Engineer: The target is a TolC family protein from a Verrucomicrobiota bacterium, possibly one domain of it: MTEQKMRDEISRQVVEAFTRFQSLNEQIDAAARALDAAEEGLRLAQTRKDFAVGIVLETIQAEQDLTRTRLDYFKVIVEFNKAQYALSKATGKL

The starting binder is an antibody Fv: VH: EVKLLESGGGLVQPGGSQKLSCAASGFTFSKYYMSWVRQAPGKGLEWIGEITFFGVRANYTPSLKDKFIISRDNAKNTLYLQMSKVRSEDTALYYCARVKNGALDYWGQGTTLTVSS VL: DIVMTQAAFSNPVTLGTSASISCRSSKSVVNDYGITFLYWYLQKPGQSPQLLIYQASNRASGVPDRFSSSGSGTDFTLRISRVEAEDVGVYYCAQHLDRLLTFGGGTKLEIK

Predicted structure:
């Protein structure tokens, strides 16, 4: 009885940790694509500014977008590492 | 002064792997895309690919895509080129270059990879 | 993919005269903002390549004003007025539109 409840709780924790880990893996891919787009956006804004076909405001906005997107990417990486650790702990590999 | 110094060349057997490095100094490394270019003996320049500011994406010459992996470590100011399954036609001088507005505005001296036959 | 075509050799030139090197792209190298992603590099004997011209018409820092580039869309010409002995080498055009770079085959400048 008590032993069965402990096994059921461990199994639930493993499923939760694995599901979170898989979700974050997909979020990493999305965040990487967003970061690539922000990097390319800044590169092109700098090029337009250097040839006087773009304005300084565009470059500043692209720098801000890149900074925000890097923070979002970093946050997803941190959550992925937490989920990886939680999965390790739930499976007894700590 | 902008400096790029390639290393890690040498003699490699066919089918082997090799990793080249490019040490960068004299500029803020993370503010530039970086590129690898090679030149086989007596041949022209061949672009291998480039990598974004923080290395989340690399783009390659399509025929070379499955052979090379470009990476960077911005904390060490270093660009890398990982090669796999090398063949004799990979014998070349490998250049590191900085990208600014699409131009390769600074080049290293290159490191020579020789694949034995 | 955009193919860049150059003749392998220029006509030999006399020191102090003009030389022209042609480059043709298989597609336009101009983006939606009108920026031309066309570049010229010089590789002198035994040296690494060096940037001469960026974005079709702009000389890189330290490049003499006797180097100029003209052209549009798909046809480009590098002109060297008053050719000097130090101009000997292989001249490469390149395009870098849409995150893909391709070099031309290179044109060797010869002095007669």
């Amino acid at each position: 009885m008590t032993e069965q409840k402990m096994r059921d709780e461990i199994s639930r924790q493993v499923v939760e940790a694995f599901t979170r880990f898989q979700s974050l893996n997909e979020q990493i891919d999305a965040a990487a694509r967003a970061l690539d787009a922000a990097e390319e956006g800044l590169r092109l804004a700098q090029t337009r500014k250097d040839f006087a076909v773009g304005i300084v405001l565009e470059t500043i906005q692209a720098e801000q977008d890149l900074t925000r997107t890097r923070l979002d990417y970093f946050k997803v990486i941190v959550e992925f590492n937490k989920a990886q650790y939680a999965l390790s702990k739930a499976t007894g590999k700590l | 002064e902008v400096k790029l110094l390639e290393s890690g060349g040498g003699l490699v057997q066919p089918g082997g792997s090799q990793k080249l490095s490019c040490a960068a100094s004299g500029f803020t490394f993370s503010k530039y895309y970086m590129s690898w270019v090679r030149q086989a003996p007596g041949k022209g320049l061949e672009w291998i690919g480039e990598i974004t500011f923080f290395g989340v994406r690399a783009n390659y010459t399509p025929s070379l895509k499955d052979k090379f992996i470009i990476s960077r470590d911005n904390a060490k100011n270093t660009l890398y080129l990982q090669m796999s399954k090398v063949r004799s036609e990979d014998t070349a001088l490998y250049y590191c270059a900085r990208v600014k507005n699409g131009a390769l505005d600074y080049w290293g001296q290159g490191t020579t990879l020789t694949v034995s036959s | 993919d955009i193919v860049m075509t150059q003749a392998a050799f220029s006509n030999p030139v006399t020191l102090g005269t003009s030389a022209s090197i042609s480059c043709r792209s298989s597609k336009s190298v101009v983006n939606d903002y009108g920026i031309t992603f066309l570049y010229w590099y010089l590789q002198k004997p035994g040296q690494s390549p060096q940037l001469l011209i960026y974005q079709a018409s702009n000389r890189a820092s330290g490049v003499p004003d006797r180097f100029s580039s003209s052209g549009s869309g798909t046809d480009f010409t590098l002109r060297i007025s008053r050719v000097e002995a130090e101009d000997v080498g292989v001249y490469y055009c390149a395009q870098h539109l849409d995150r893909l770079l391709t070099f031309g085959g290179g044109t060797k400048l010869e002095i007669k």

Where do they meet?

Analyst: On a mostly helical surface. HC and LC mark the antibody's heavy and light chains, unmarked residues are the target's, and numbering is sequential along each chain. HC Y33, CDR-H2 and LC R99 surround acidic D36, E39 and E40, while HC N101 and the LC cover the stretch from T47 to V53. All structures and binding effects here are computed, not measured.

Engineer: LC Q55 rests against F51. What does LC Q55T do?

Analyst: It is predicted to boost binding and becomes the reference, the design that subsequent mutants build on and are compared with. Threonine still touches F51, whose ring may prefer a less polar neighbor.

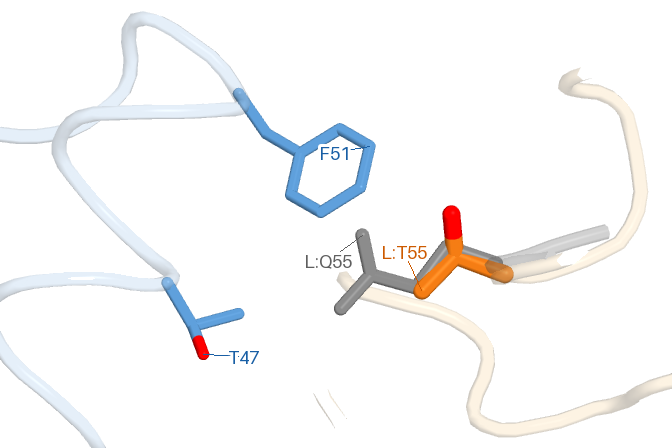
LC Q55T near T47 and F51, with the old side chain gray, the new one orange and target residues blue. These views use one predicted model apiece and draw its polar contacts as dashes; the text counts only contacts that most of the models share.

Engineer: What about HC F54W/G102M with LC Y54D/T55Q? HC F54 touches E39, L66 and R70, HC G102 has no steady partner, and both LC residues meet F51.

Analyst: Together they are predicted to boost binding, giving a new reference. HC W54 keeps R70 and a backbone hydrogen bond to E39. LC D54 leaves F51, while the restored LC Q55 touches it. HC M102 reaches R43 and L44, and HC E50 gains a salt bridge to R43. Methionine plausibly fills empty space, though no mutation can take sole credit.

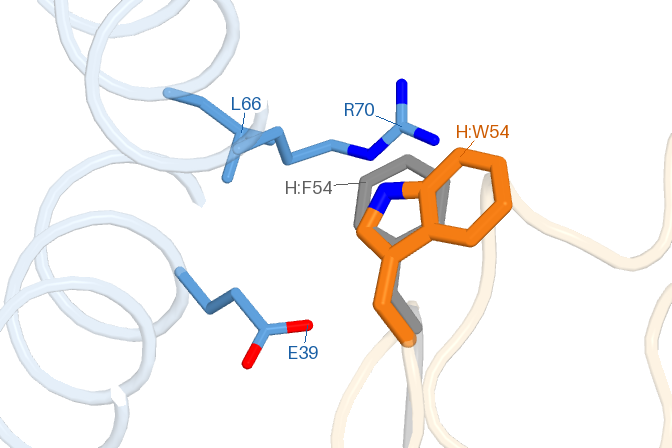
HC F54W with E39, L66 and R70.

Engineer: HC F53 lies against E39 and L42. How does HC F53W fare?

Analyst: It is predicted to diminish binding sharply. Tryptophan adds R43 and L66, but contacts with D36, Q46 and V53 drop away elsewhere, so its bulk may disturb the wider fit.

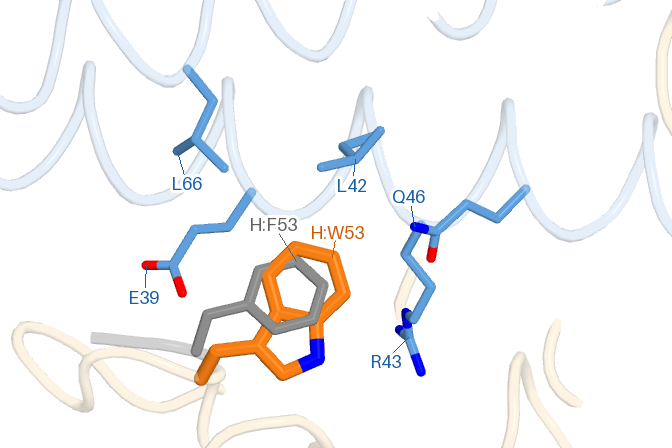
HC F53W among E39, L42, R43, Q46 and L66.

Engineer: And HC W54Y, where tryptophan leans on R70?

Analyst: Predicted binding is essentially unchanged, so the reference stays. Tyrosine keeps the backbone bond and touches E39, L66 and R70, suggesting that either ring serves.

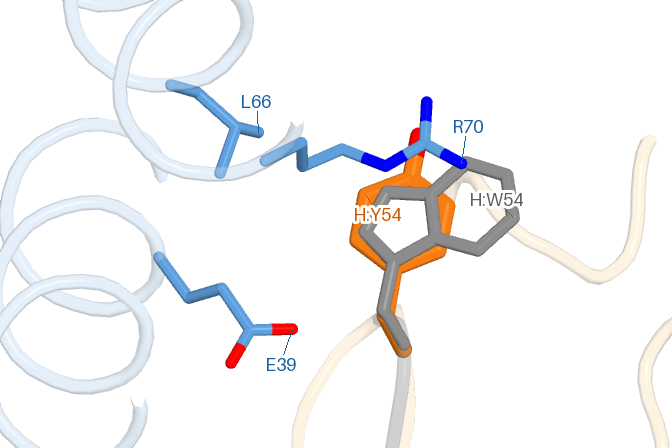
HC W54Y beside E39, L66 and R70.

Engineer: Consider HC Y33M/F53Y with LC D54M/R99N. HC Y33 hydrogen-bonds to E39 and E40, HC F53 meets E39 and L42, LC D54 has no steady partner, and LC R99 pairs with D36 and E40.

Analyst: This mutant is predicted to diminish binding greatly. No reliable bound arrangement emerges, so lost bonds to the acidic patch are only a possible cause.

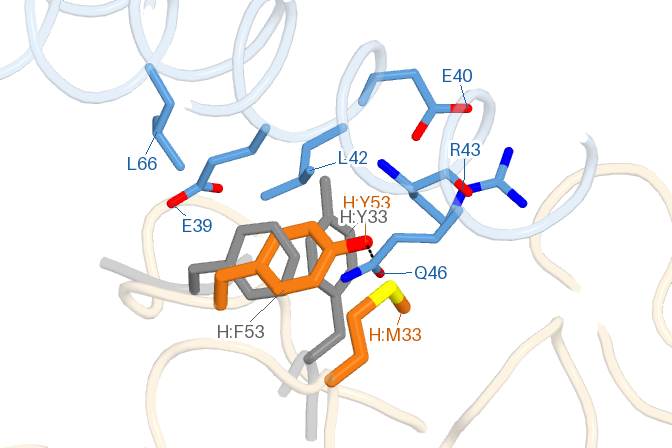
HC Y33M/F53Y with E39, E40, L42 and R43.

Engineer: HC M102 sits on R43 and L44. What happens with HC M102N?

Analyst: Binding is predicted to diminish steeply. Asparagine only grazes R43 and T47, and HC N101 loses its hydrogen bond to D50. A longer, nonpolar side chain probably suits leucine and arginine's hydrocarbon stem better.

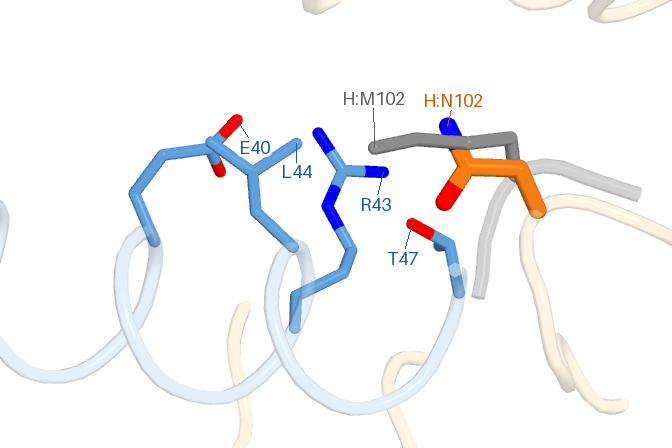
HC M102N near E40, R43, L44 and T47.

Engineer: Take HC Y33W/F53R/W54F/V56L. The three aromatics being replaced all hydrogen-bond to E39, and HC V56 touches L35, D36 and Y73.

Analyst: The combination is predicted to diminish binding severely. The antibody cannot be placed with confidence, so contacts offer no explanation.

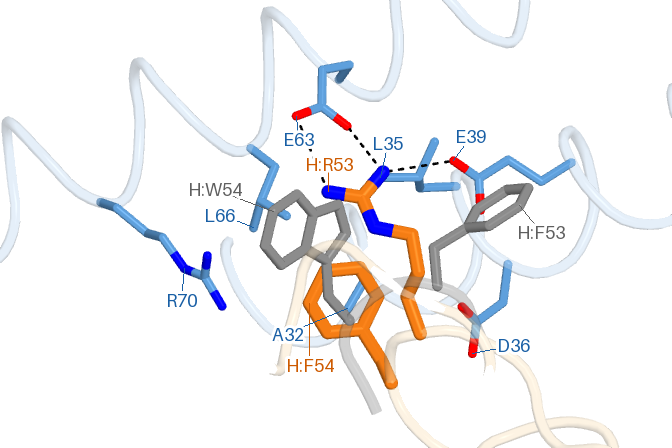
HC F53R/W54F with target residues including E39, L66 and R70.

Engineer: What about HC V56F alone, at that contact with L35, D36 and Y73?

Analyst: It is predicted to diminish binding. The ring keeps L35 and Y73 but loses D36, and LC R99 loses its salt bridge to E40. Space there may be limited.

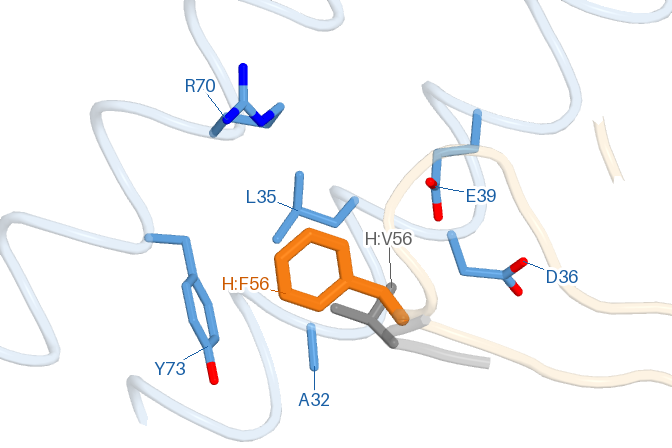
HC V56F beside A32, L35, D36 and Y73.

Engineer: HC N101 touches Q46 and T47 and hydrogen-bonds to D50 and, through its backbone, R43. What of HC N101L?

Analyst: Leucine is predicted to diminish binding drastically, leaving no trustworthy pose. Its side chain cannot hydrogen-bond to D50, which may be the cause.

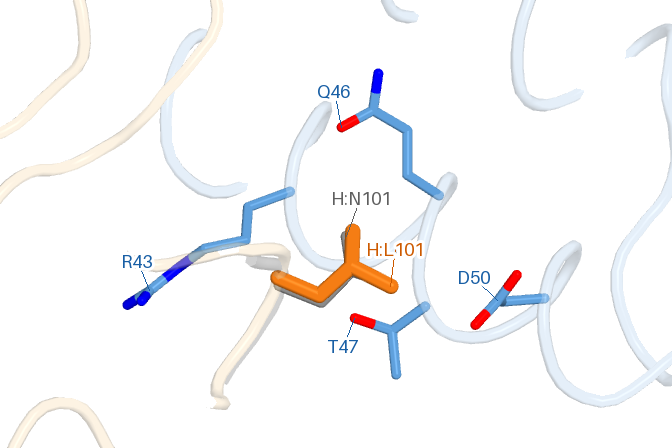
HC N101L with R43, Q46, T47 and D50.

Engineer: How about HC T52L/G55D with LC Y33R/R99Y? HC T52 hydrogen-bonds to E39, HC G55 brushes it, LC Y33 meets R48, and LC R99 bridges D36 and E40.

Analyst: These are predicted to diminish binding heavily, and the bound geometry is uncertain. Adding an acid and removing a base near the acidic patch could contribute, but the effects cannot be separated.

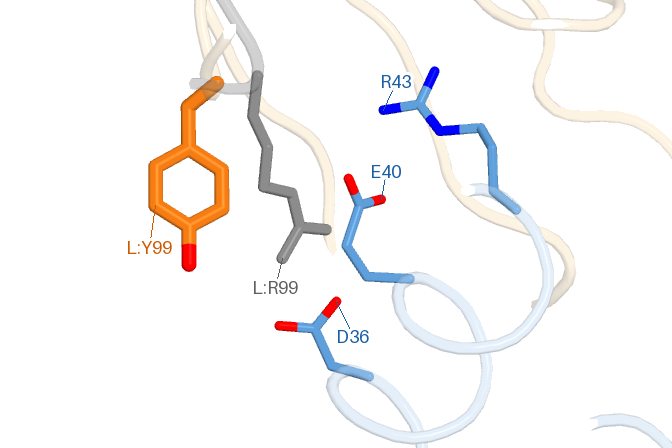
LC R99Y, laid onto the earlier design's pose, with D36, E40 and R43.

Engineer: Back at LC Q55, against F51, what does LC Q55M do?

Analyst: It is predicted to boost binding and is carried forward as the reference. Methionine retains F51, while HC F53 gains R43 and HC N101 settles against D50. As with threonine, replacing the amide with something less polar seems to suit F51.

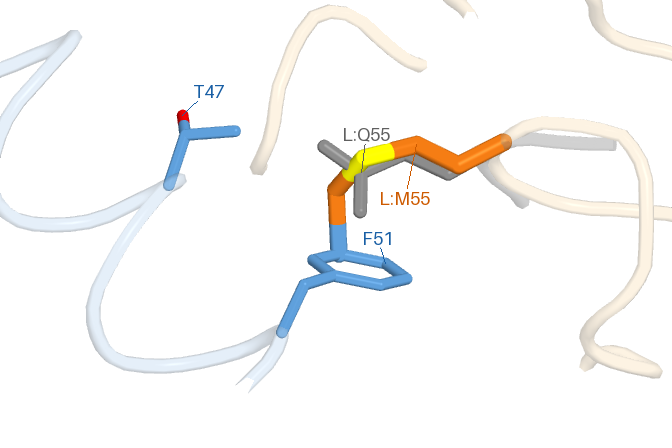
LC Q55M beside T47 and F51.

Engineer: HC V56 now touches A32, L35, D36 and Y73. And HC V56L?

Analyst: That mutation is predicted to diminish binding. Like phenylalanine, leucine loses D36, which suggests that compact valine fits better.

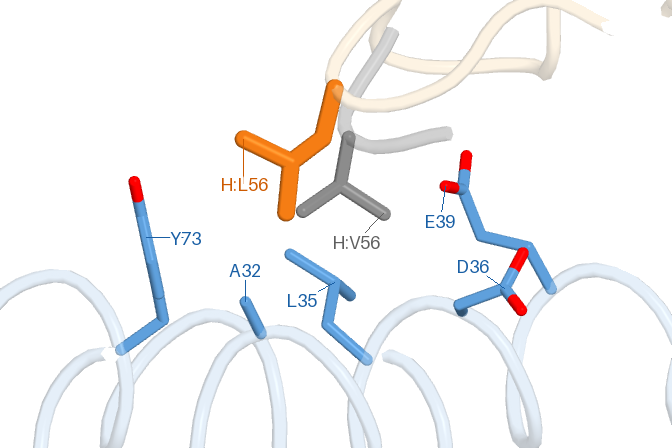
HC V56L among A32, L35, D36 and Y73.

Engineer: LC R99 forms salt bridges with D36 and E40 but lies near positive R43. What does LC R99N do alone?

Analyst: Binding is predicted to diminish. Asparagine hydrogen-bonds to R43, but that and the relief from repulsion apparently fail to repay the lost bridges.

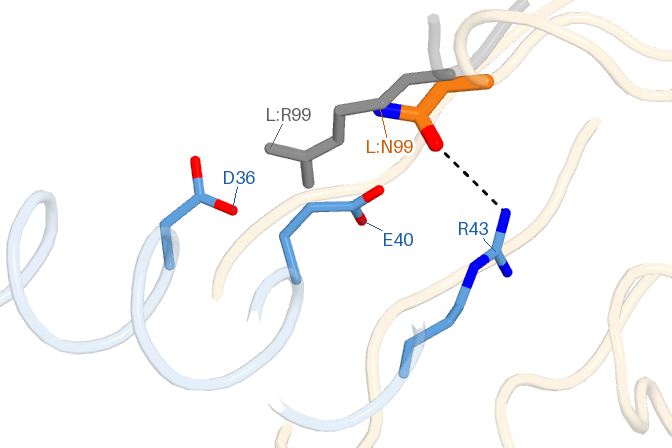
LC R99N with D36, E40 and R43.

Engineer: And HC T52K, where threonine hydrogen-bonds to E39?

Analyst: Lysine is predicted to diminish binding. It forms salt bridges with D36 and E40, but the E39 bond goes and HC E50 sits near like-charged E40. Those costs may outweigh the added attraction.

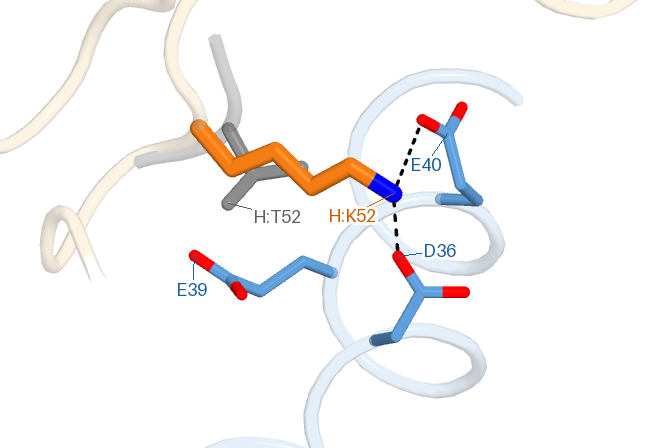
HC T52K near D36, E39 and E40.

Engineer: Suppose HC T52N/M102F joins LC N58H/R99H. HC T52 bonds to E39, HC M102 covers R43 and L44, LC N58 skims F51, and LC R99 pairs with D36 and E40.

Analyst: The set is predicted to diminish binding strongly. HC N52 keeps the E39 bond, HC F102 adds E40, and LC H58 rests on F51. However, LC H99 forms no salt bridges, and HC Y33 trades its original hydrogen bonds for a different one to E39. These losses may dominate, though no mutation is isolated.

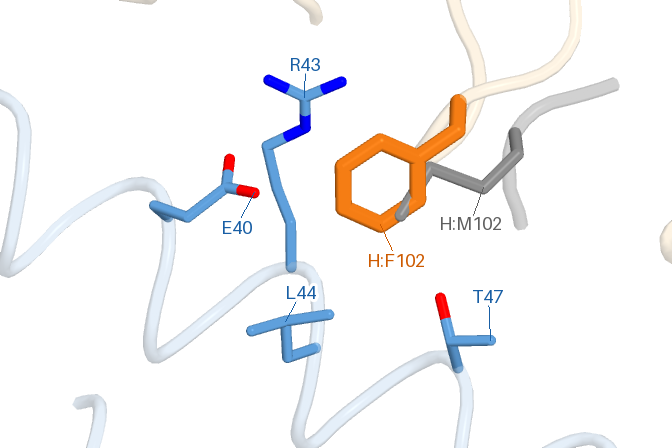
HC M102F with E40, R43, L44 and T47.

Engineer: What about HC G55Q/V56L/R57I with LC F37Y? HC G55 brushes E39, HC V56 nestles by L35 and Y73, HC R57 pairs with D36, and LC F37 grazes L44 and T47.

Analyst: This mutant is predicted to diminish binding greatly. The antibody shifts: HC Q55 meets L35 and E39, HC L56 and HC I57 lose steady contact, and LC Y37 remains peripheral. A disrupted CDR-H2 fit is a plausible cause.

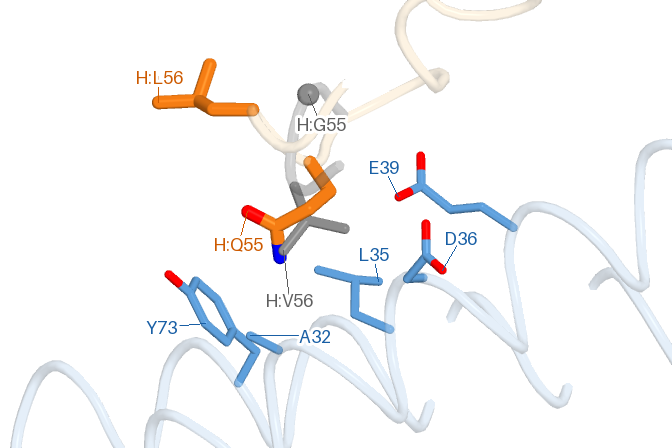
HC G55Q/V56L near A32, L35, D36, E39 and Y73.

Engineer: Which design comes out best?

Analyst: The one carrying HC F54W/G102M and LC Y54D/Q55M, which together are predicted to boost binding greatly over the start, with a confidently modelled interface. Its sequence is: VH: EVKLLESGGGLVQPGGSQKLSCAASGFTFSKYYMSWVRQAPGKGLEWIGEITFWGVRANYTPSLKDKFIISRDNAKNTLYLQMSKVRSEDTALYYCARVKNMALDYWGQGTTLTVSS VL: DIVMTQAAFSNPVTLGTSASISCRSSKSVVNDYGITFLYWYLQKPGQSPQLLIDMASNRASGVPDRFSSSGSGTDFTLRISRVEAEDVGVYYCAQHLDRLLTFGGGTKLEIK

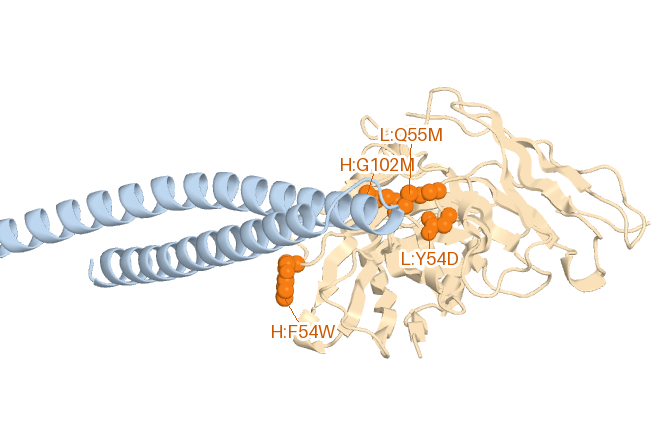
The final complex, with the target pale blue, the binder pale orange and side chains that differ from the start as orange spheres.

Engineer: So what does this target want from a binder?

Analyst: At the acidic patch, the predictions favor hydrogen bonds from HC Y33 and HC T52, with positive charge at HC R57 and LC R99. They also favor polar HC N101 beside D50. Around these, they prefer well-sized hydrophobic groups: phenylalanine at HC 53, tryptophan or tyrosine at HC 54, valine at HC 56, and methionine both at HC 102, over R43 and L44, and at LC 55, against F51. They disfavor extra bulk at HC 53 or HC 56, a short polar residue at HC 102, and giving up established hydrogen bonds or salt bridges, even for new contacts.